# Fitting a helical minibinder to a bacterial CheW-like domain

The starting design is a 73-residue minibinder that lays two helices against a bacterial CheW-like domain-containing protein. All structures and binding effects here come from computation, not measurement.

Target: MEFVLFIVGSIHFGIKLEDVIEIFDAPQMIGHRFLFRDNDLDVVYLSALFGIEDDFGQPQGDSISGRIATTEKKNIIVSRINGVEKAVVVDNVSEIKRIEPSQIKKLPELIQSLVRAKCFWGAVKEGDRLRLLVDMNGLE

Starting binder: NEEEEEDEDDELDRFLEKVEKELEKEFEKVMKEFEELRKKLGDSEDIEKEFDYALNKIFARIWLKEVPKLKSQ

Predicted structure:
Amino acid sequence: MEFVLFIVGSIHFGIKLEDVIEIFDAPQMIGHRFLFRDNDLDVVYLSALFGIEDDFGQPQGDSISGRIATTEKKNIIVSRINGVEKAVVVDNVSEIKRIEPSQIKKLPELIQSLVRAKCFWGAVKEGDRLRLLVDMNGLE
Amino acid sequence: NEEEEEDEDDELDRFLEKVEKELEKEFEKVMKEFEELRKKLGDSEDIEKEFDYALNKIFARIWLKEVPKLKSQ
């Protein structure tokens, strides 16, 4: 199964390639809408949605207005979320990788029941790195 | 090497168990806080969404806290 691998904050994530429509380098300033093929898509900041400490709307040490942009441009993953195309902002898309189901450890059922969004469903160990698998359809 | 593969599964299992325990503790705290909020403001979809976001935020924080400890194992 192929996954798009990406980073938000210091957490390494993966989503199924089949859920991804297209990947872009994000402009330094991203509003609430993103133009994709004649449609303005709602923008979702994954850092804000998961509460990961990031430069969510706070300008500190920022050379560009509105956001902290310390080193890298962000990426946009255009994904279909519950039948609706949205522009998901992440810090960096690293690669597309095949992950075998045998490599995936399902999150314990207690974790899934406590995290009501249920968007986090699995984990993969990649050497010394852990990657959290996300189902975008578990968001709203 | 089969023994090395099994050791990696055990490490991931222990990591997930630690995350689960920490999340369970924080769930109790968040539950109490949101129960007070429901008493003051009444039940609403907005309060339930805030509860869900609080849990997701706590899960992400616990995940980040526990990842560096895996390297020491």

The binder's first helix runs from target Lys125 and Lys105 to a hydrophobic stretch around target Ile111 and Leu114. Its second helix pairs acidic side chains with target Arg116 and rests aromatic rings near target Phe120 and Leu132. In each round, a script makes substitutions in the working design, the best binder so far.

## 1. E48Q, F51M and W63D

Binder Glu48 forms a salt bridge with target Arg116, and binder Phe51 leans on the same arginine. Binder Trp63 covers target Ile11 and Leu132. Should these substitutions be avoided?

Yes, predicted binding drops, and no reliable pose emerges. Losing a charge pair while putting an acid on a hydrophobic surface could explain it.

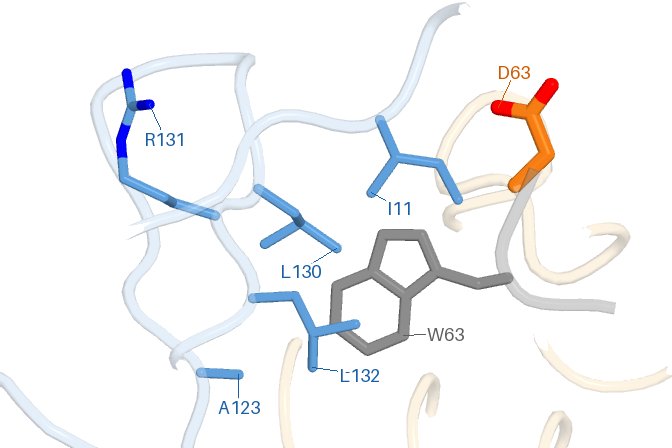
W63D laid onto the earlier pose near target Ile11, Leu130 and Leu132, with the old side chain gray, the new one orange and target residues blue. Dashes in these pictures mark polar contacts in a single prediction; the text goes by what most predictions agree on, which may be fewer bonds.

## 2. E8D and E11F

Binder Glu8 rests against target Lys125, with which binder Glu11 makes a salt bridge. Would this pair be worth keeping?

Yes, predicted binding improves greatly, and both enter the working design. Binder Asp8 takes over the salt bridge, while Phe11 lies against target Lys125 and Leu130. The pair seems to add hydrophobic contact without giving up the charge pairing. Nearby, binder Asp9 gains a bridge to target Lys105, although Glu48 loses its own.

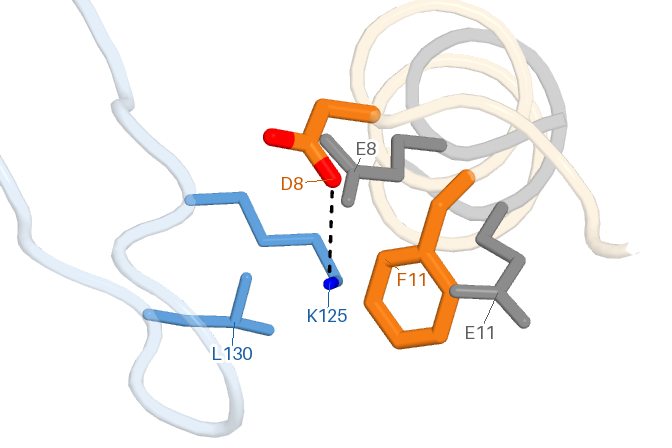
E11F and E8D beside target Lys125 and Leu130.

## 3. F11Y, E20F and N56M

Binder Phe11 touches target Lys125 and Leu130, and binder Glu20 meets target Leu110 and Ile111. Binder Asn56 contacts target Phe50 and hydrogen-bonds to the backbone of target Arg116 and Ala117. What verdict does this trio earn?

Strongly unfavourable: predicted binding plunges, with no dependable pose. Larger side chains may crowd the interface, but the three cannot be separated.

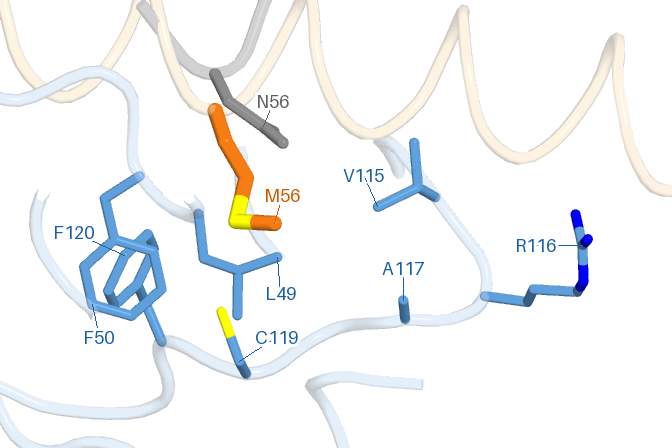
N56M near target Phe50, Arg116, Ala117 and Phe120.

## 4. F11L, L12I and D13L

Beside binder Phe11, Leu12 nestles among target Lys105, Ala123, Val124 and Lys125, and binder Asp13 pairs with target Lys105. Do these substitutions weaken binding?

Yes, severely, in the prediction. Neither new leucine holds a steady contact, and binder Ile12 trades target Ala123 and Val124 for Leu130. Losing ring contact, a close fit and a salt bridge together probably loosens the first helix.

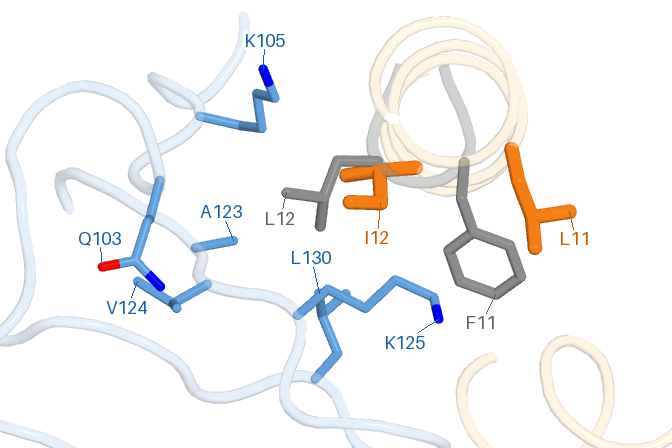
L12I and F11L near target Lys105, Ala123, Lys125 and Leu130.

## 5. D9P, F11I and Y53P

Binder Asp9 bridges to target Lys105, binder Phe11 covers target Lys125 and Leu130, and binder Tyr53 touches target Gly51. What would you expect here?

Expect much weaker binding; the variant finds no convincing pose. Proline lacks the backbone hydrogen that helices rely on, so one in each helix may distort the scaffold.

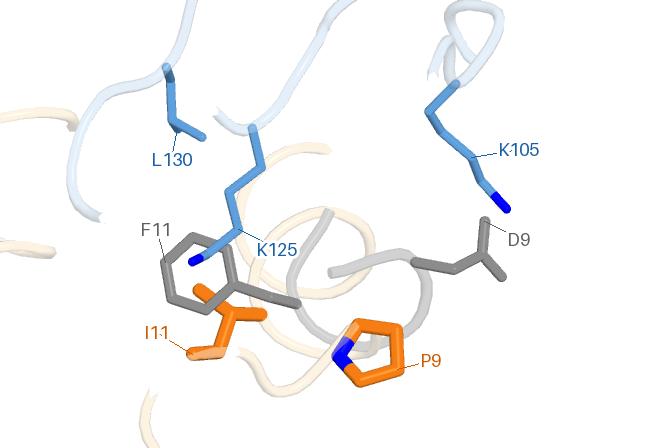
F11I and D9P near target Lys105, Lys125 and Leu130.

## 6. F15W and L64K

Binder Phe15 sits on target Leu130, and binder Leu64 on target Ser10 and Ile11. Is this a gain-of-binding variant?

No, it is predicted to lose heavily, and its placement is uncertain. Either the bulkier ring or the new charge could be responsible.

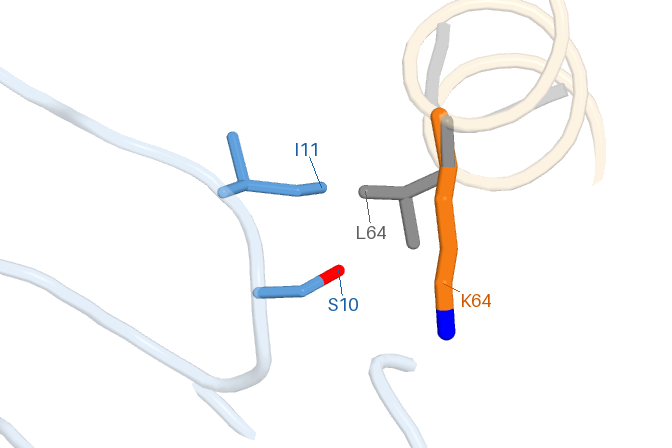
L64K beside target Ser10 and Ile11.

## 7. L23A, Y53H and K57E

Binder Leu23 fits against target Ile111 and Leu114, while binder Tyr53 and Lys57 touch target Gly51. Are these substitutions best avoided?

Yes, predicted binding falls steeply, without a trustworthy pose. Alanine may leave the hydrophobic patch uncovered, though the other two could contribute.

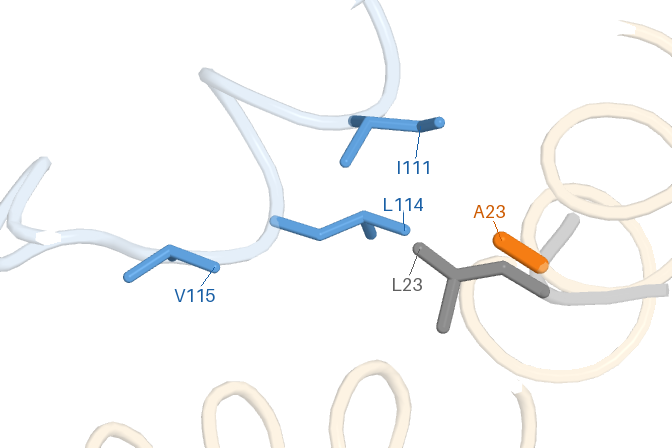
L23A near target Ile111, Leu114 and Val115.

## 8. F15W and K71L

Binder Phe15 contacts target Leu130, and binder Lys71 lies against target Asp128, hydrogen-bonding to its backbone. If adopted, would this pair be worth keeping?

No, predicted binding declines sharply, and no clear pose forms. Suspicion falls on F15W, which round 6 shares.

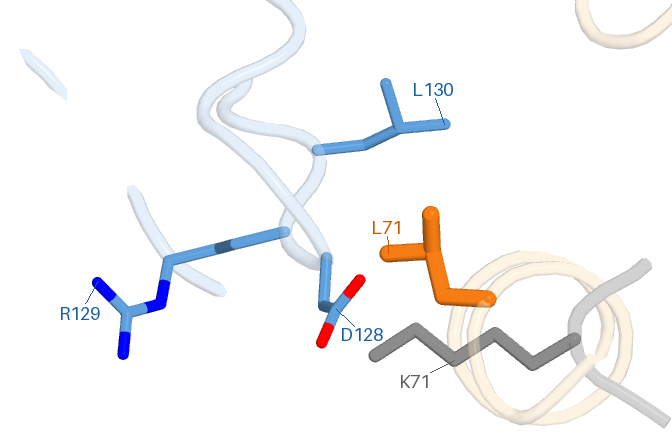
K71L near target Asp128, Arg129 and Leu130.

## 9. E20S, N56L and K71L

Binder Glu20 meets target Leu110 and Ile111. Binder Asn56 and Lys71 hydrogen-bond to the target backbone, at Arg116 and Ala117 and at Asp128 respectively. What is the verdict?

Favourable: predicted binding goes up, and all three join the working design. Binder Leu56 settles against target Val115, Ala117, Cys119 and Phe120, a largely nonpolar pocket that plausibly repays the lost hydrogen bonds. Binder Ser20 only grazes the target, Leu71 stays on target Asp128, and Glu48 regains its salt bridge. No one substitution can claim the gain.

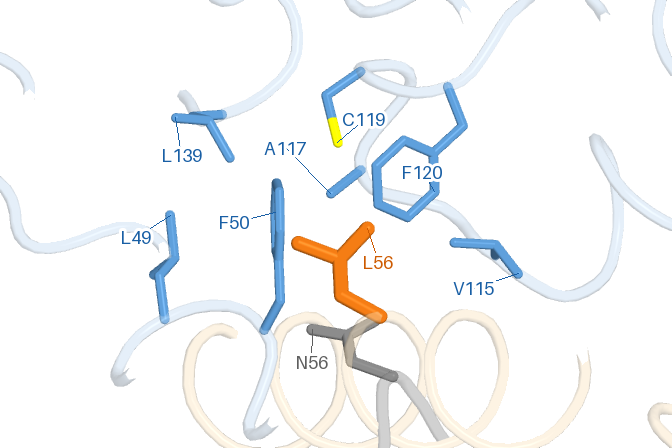
N56L among target Phe50, Val115, Ala117, Cys119 and Phe120.

## 10. L23K, F27L and L55Y

Binder Leu23 contacts target Ile111, Leu114 and Val115. Binder Phe27 rests on target Leu114, and binder Leu55 skims the same patch. Does this set weaken binding?

Yes, by a large predicted margin, leaving no credible pose. Like alanine earlier, lysine may be a poor replacement for leucine against this greasy surface.

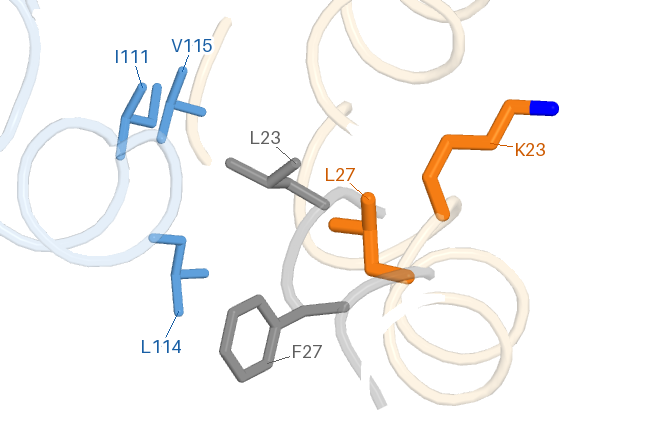
L23K and F27L laid onto the earlier pose near target Ile111, Leu114 and Val115.

## 11. A60V, L64K and V67G

Binder Ala60 hardly reaches target Ile11, Phe50 and Ile52. Binder Leu64 touches target Ser10 and Ile11, and binder Val67 touches target Leu130. What should we expect?

Expect stronger binding, and the working design takes all three. Binder Val60 now packs against target Phe50, Ile52 and Phe120, perhaps filling space that alanine left empty. Binder Lys64 retains target Ile11, while Gly67 nearly lets go of target Leu130. Their individual shares are unknown.

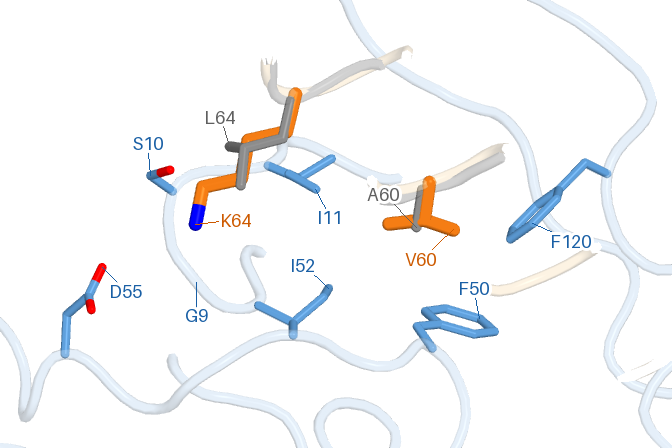
A60V and L64K near target Ile11, Phe50, Ile52 and Phe120.

## 12. D9S, F27Y and K57H

Binder Asp9 pairs with target Lys105, binder Phe27 covers target Leu114, and binder Lys57 lies along target Phe50 and Gly51. Does this count as a gain?

No, predicted binding is neutral, so the working design stands. Binder Tyr27 and His57 preserve the packing, and the histidine hydrogen-bonds to the backbone of target Leu49. That may offset the salt bridge lost with Ser9.

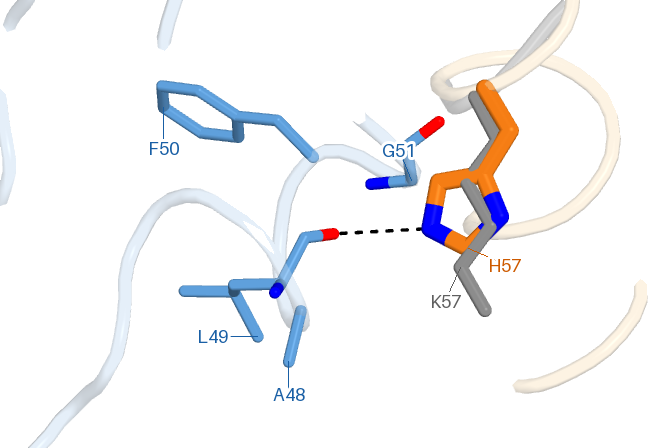
K57H beside target Leu49, Phe50 and Gly51.

## 13. F15W and K57H

Binder Phe15 rests on target Leu130, and binder Lys57 on target Phe50 and Gly51. Should this combination be avoided?

Yes, predicted binding drops a long way. Binder His57 makes the same contacts as in round 12, which points to Trp15. It still touches target Leu130, but binder Leu71 no longer does, so the larger ring may disturb its surroundings.

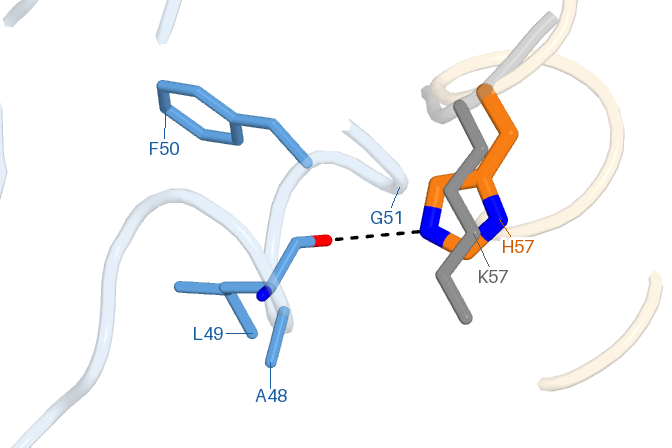
K57H near target Ala48, Leu49, Phe50 and Gly51.

## 14. F15W and E24L

Here the Phe15 substitution, over target Leu130, accompanies one at binder Glu24, which brushes target Leu110 and Leu114. Would the pair be worth adopting?

No, predicted binding declines. Binder Leu24 adds little and Trp15 keeps its contact, but binder Leu16, Val19 and Leu23 each lose one. The tryptophan may be nudging the first helix out of place.

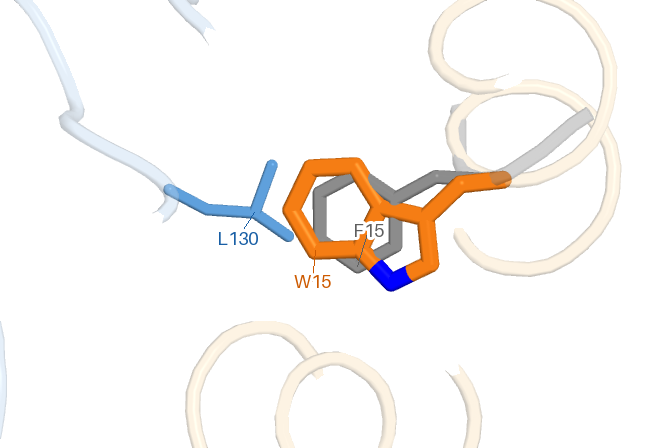
F15W against target Leu130.

## 15. E2S, L55V and W63A

Binder Glu2 has no lasting target contact, and binder Leu55 skims target Leu114 and Val115. Binder Trp63 spans target Ala123, Leu130, Arg131 and Leu132. What verdict would you give?

Neutral: predicted binding is flat, and nothing is carried forward. Binder Ser2 stays clear and Val55 meets target Val115, while Ala63 gives up almost all the tryptophan's packing. The contacts do not explain why that costs so little.

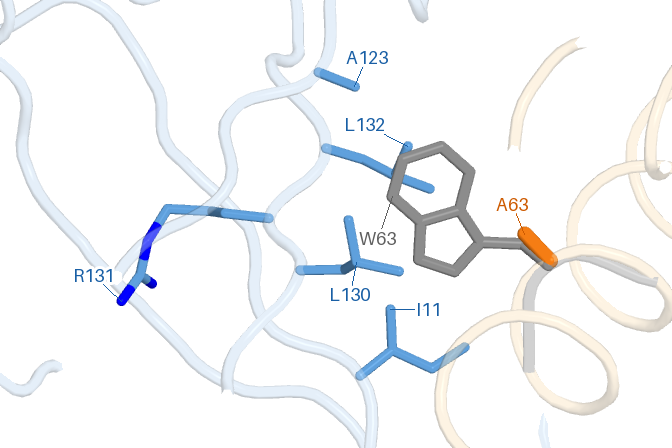
W63A near target Ala123, Leu130, Arg131 and Leu132.

## 16. R38K and K57H

Binder Arg38 makes no steady target contact, while binder Lys57 touches target Phe50 and Gly51. Do these substitutions weaken binding?

No, predicted binding looks unaffected, and the working design stays. Binder Lys38 remains uninvolved. Binder His57 again bonds to the backbone of target Leu49, but binder Val60 loses target Phe50, perhaps cancelling any benefit.

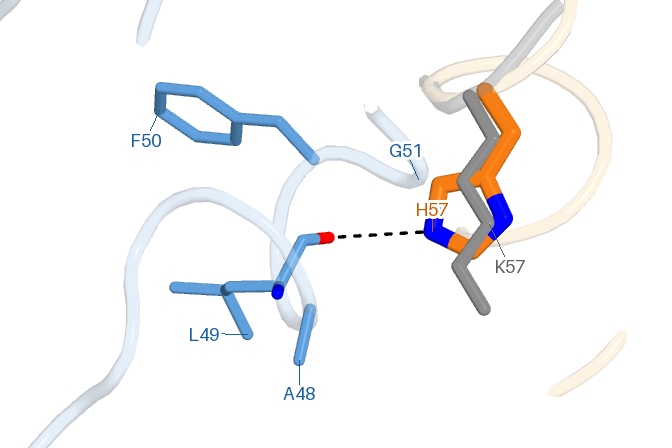
K57H alongside target Leu49, Phe50 and Gly51.

## 17. D9S and K57H

Binder Asp9 bridges to target Lys105, and binder Lys57 flanks target Phe50 and Gly51. What would you expect from this pair?

Expect roughly unchanged binding, so neither is adopted. Binder Ser9 hydrogen-bonds to target Lys105, and His57 repeats its backbone bond. The Asp9 salt bridge appears replaceable.

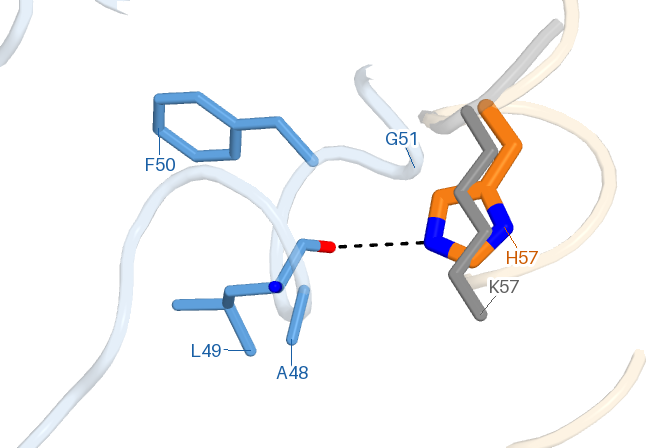
K57H next to target Leu49, Phe50 and Gly51.

## 18. L12I and L16M

Binder Leu12 contacts target Lys105 and Ala123 through Lys125, while binder Leu16 contacts target Lys105, Leu107, Pro108 and Ala123. Is this a gain-of-binding variant?

No, it suffers a large predicted loss. Binder Ile12 again leaves target Ala123 and Val124, Met16 keeps only target Leu107 and Pro108, and Asp9 loses its salt bridge. Both substitutions are hydrophobic, so shape probably matters here.

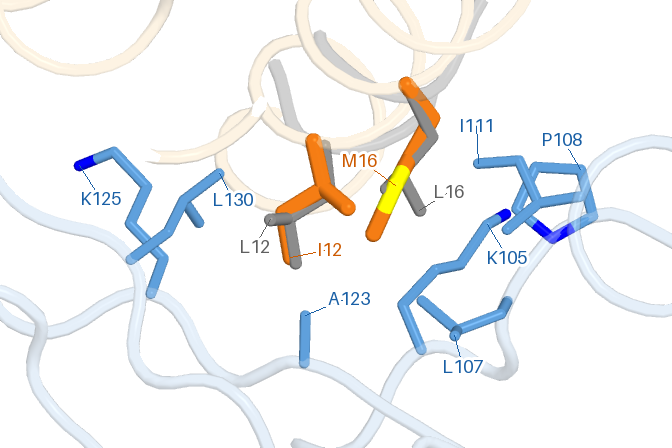
L12I and L16M near target Lys105, Leu107, Pro108, Ala123 and Lys125.

## 19. F27Q, G67V and L71Q

Binder Phe27 covers target Leu114, binder Gly67 scarcely meets target Leu130, and binder Leu71 touches target Asp128 and Leu130. Should these substitutions be avoided?

Yes, predicted binding drops. Binder Val67 regains target Leu130 and Gln27 still reaches target Leu114, but Gln71 nearly detaches and several first-helix contacts vanish. Polar glutamines may suit these leucine surfaces poorly.

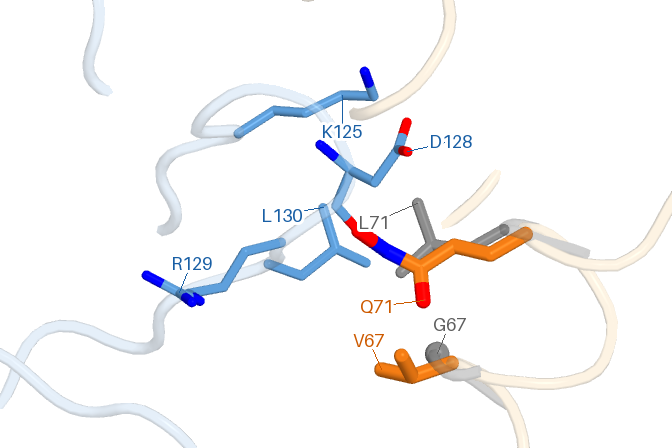
L71Q and G67V near target Asp128, Arg129 and Leu130.

## What this target wants

The best design comes from round 11 and carries E8D, E11F, E20S, N56L, A60V, L64K, G67V's reverse (V67G) and K71L. It is predicted to bind far better than the starting design, with a confidently modelled interface.

Final binder: NEEEEEDDDDFLDRFLEKVSKELEKEFEKVMKEFEELRKKLGDSEDIEKEFDYALLKIFVRIWKKEGPKLLSQ

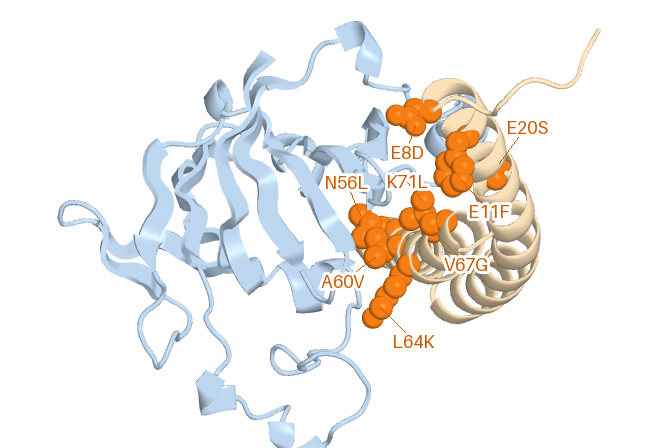
The final complex, with the target pale blue, the binder pale orange and side chains that differ from the start as orange spheres.

On the binder's first helix, the predictions favor phenylalanine at 11 and 15 over target Leu130, leucine at 12 and 16 near target Ala123, and leucine at 23 against target Ile111 and Leu114. On the second, they favor aliphatic side chains at 56 and 60, which join binder Phe59 around target Phe120. Acids at binder positions 8, 13, 48 and 52 complement target Lys125, Lys105 and Arg116.

Binder positions 9 and 57 tolerate serine and histidine respectively, 27 accepts tyrosine, and even 63 can shrink to alanine alongside other changes. The predictions argue most consistently against tryptophan at 15, and also disfavor isoleucine at 12, replacing Phe11 or Leu23, and prolines within the helices. Because substitutions always came in groups, these preferences remain inferences.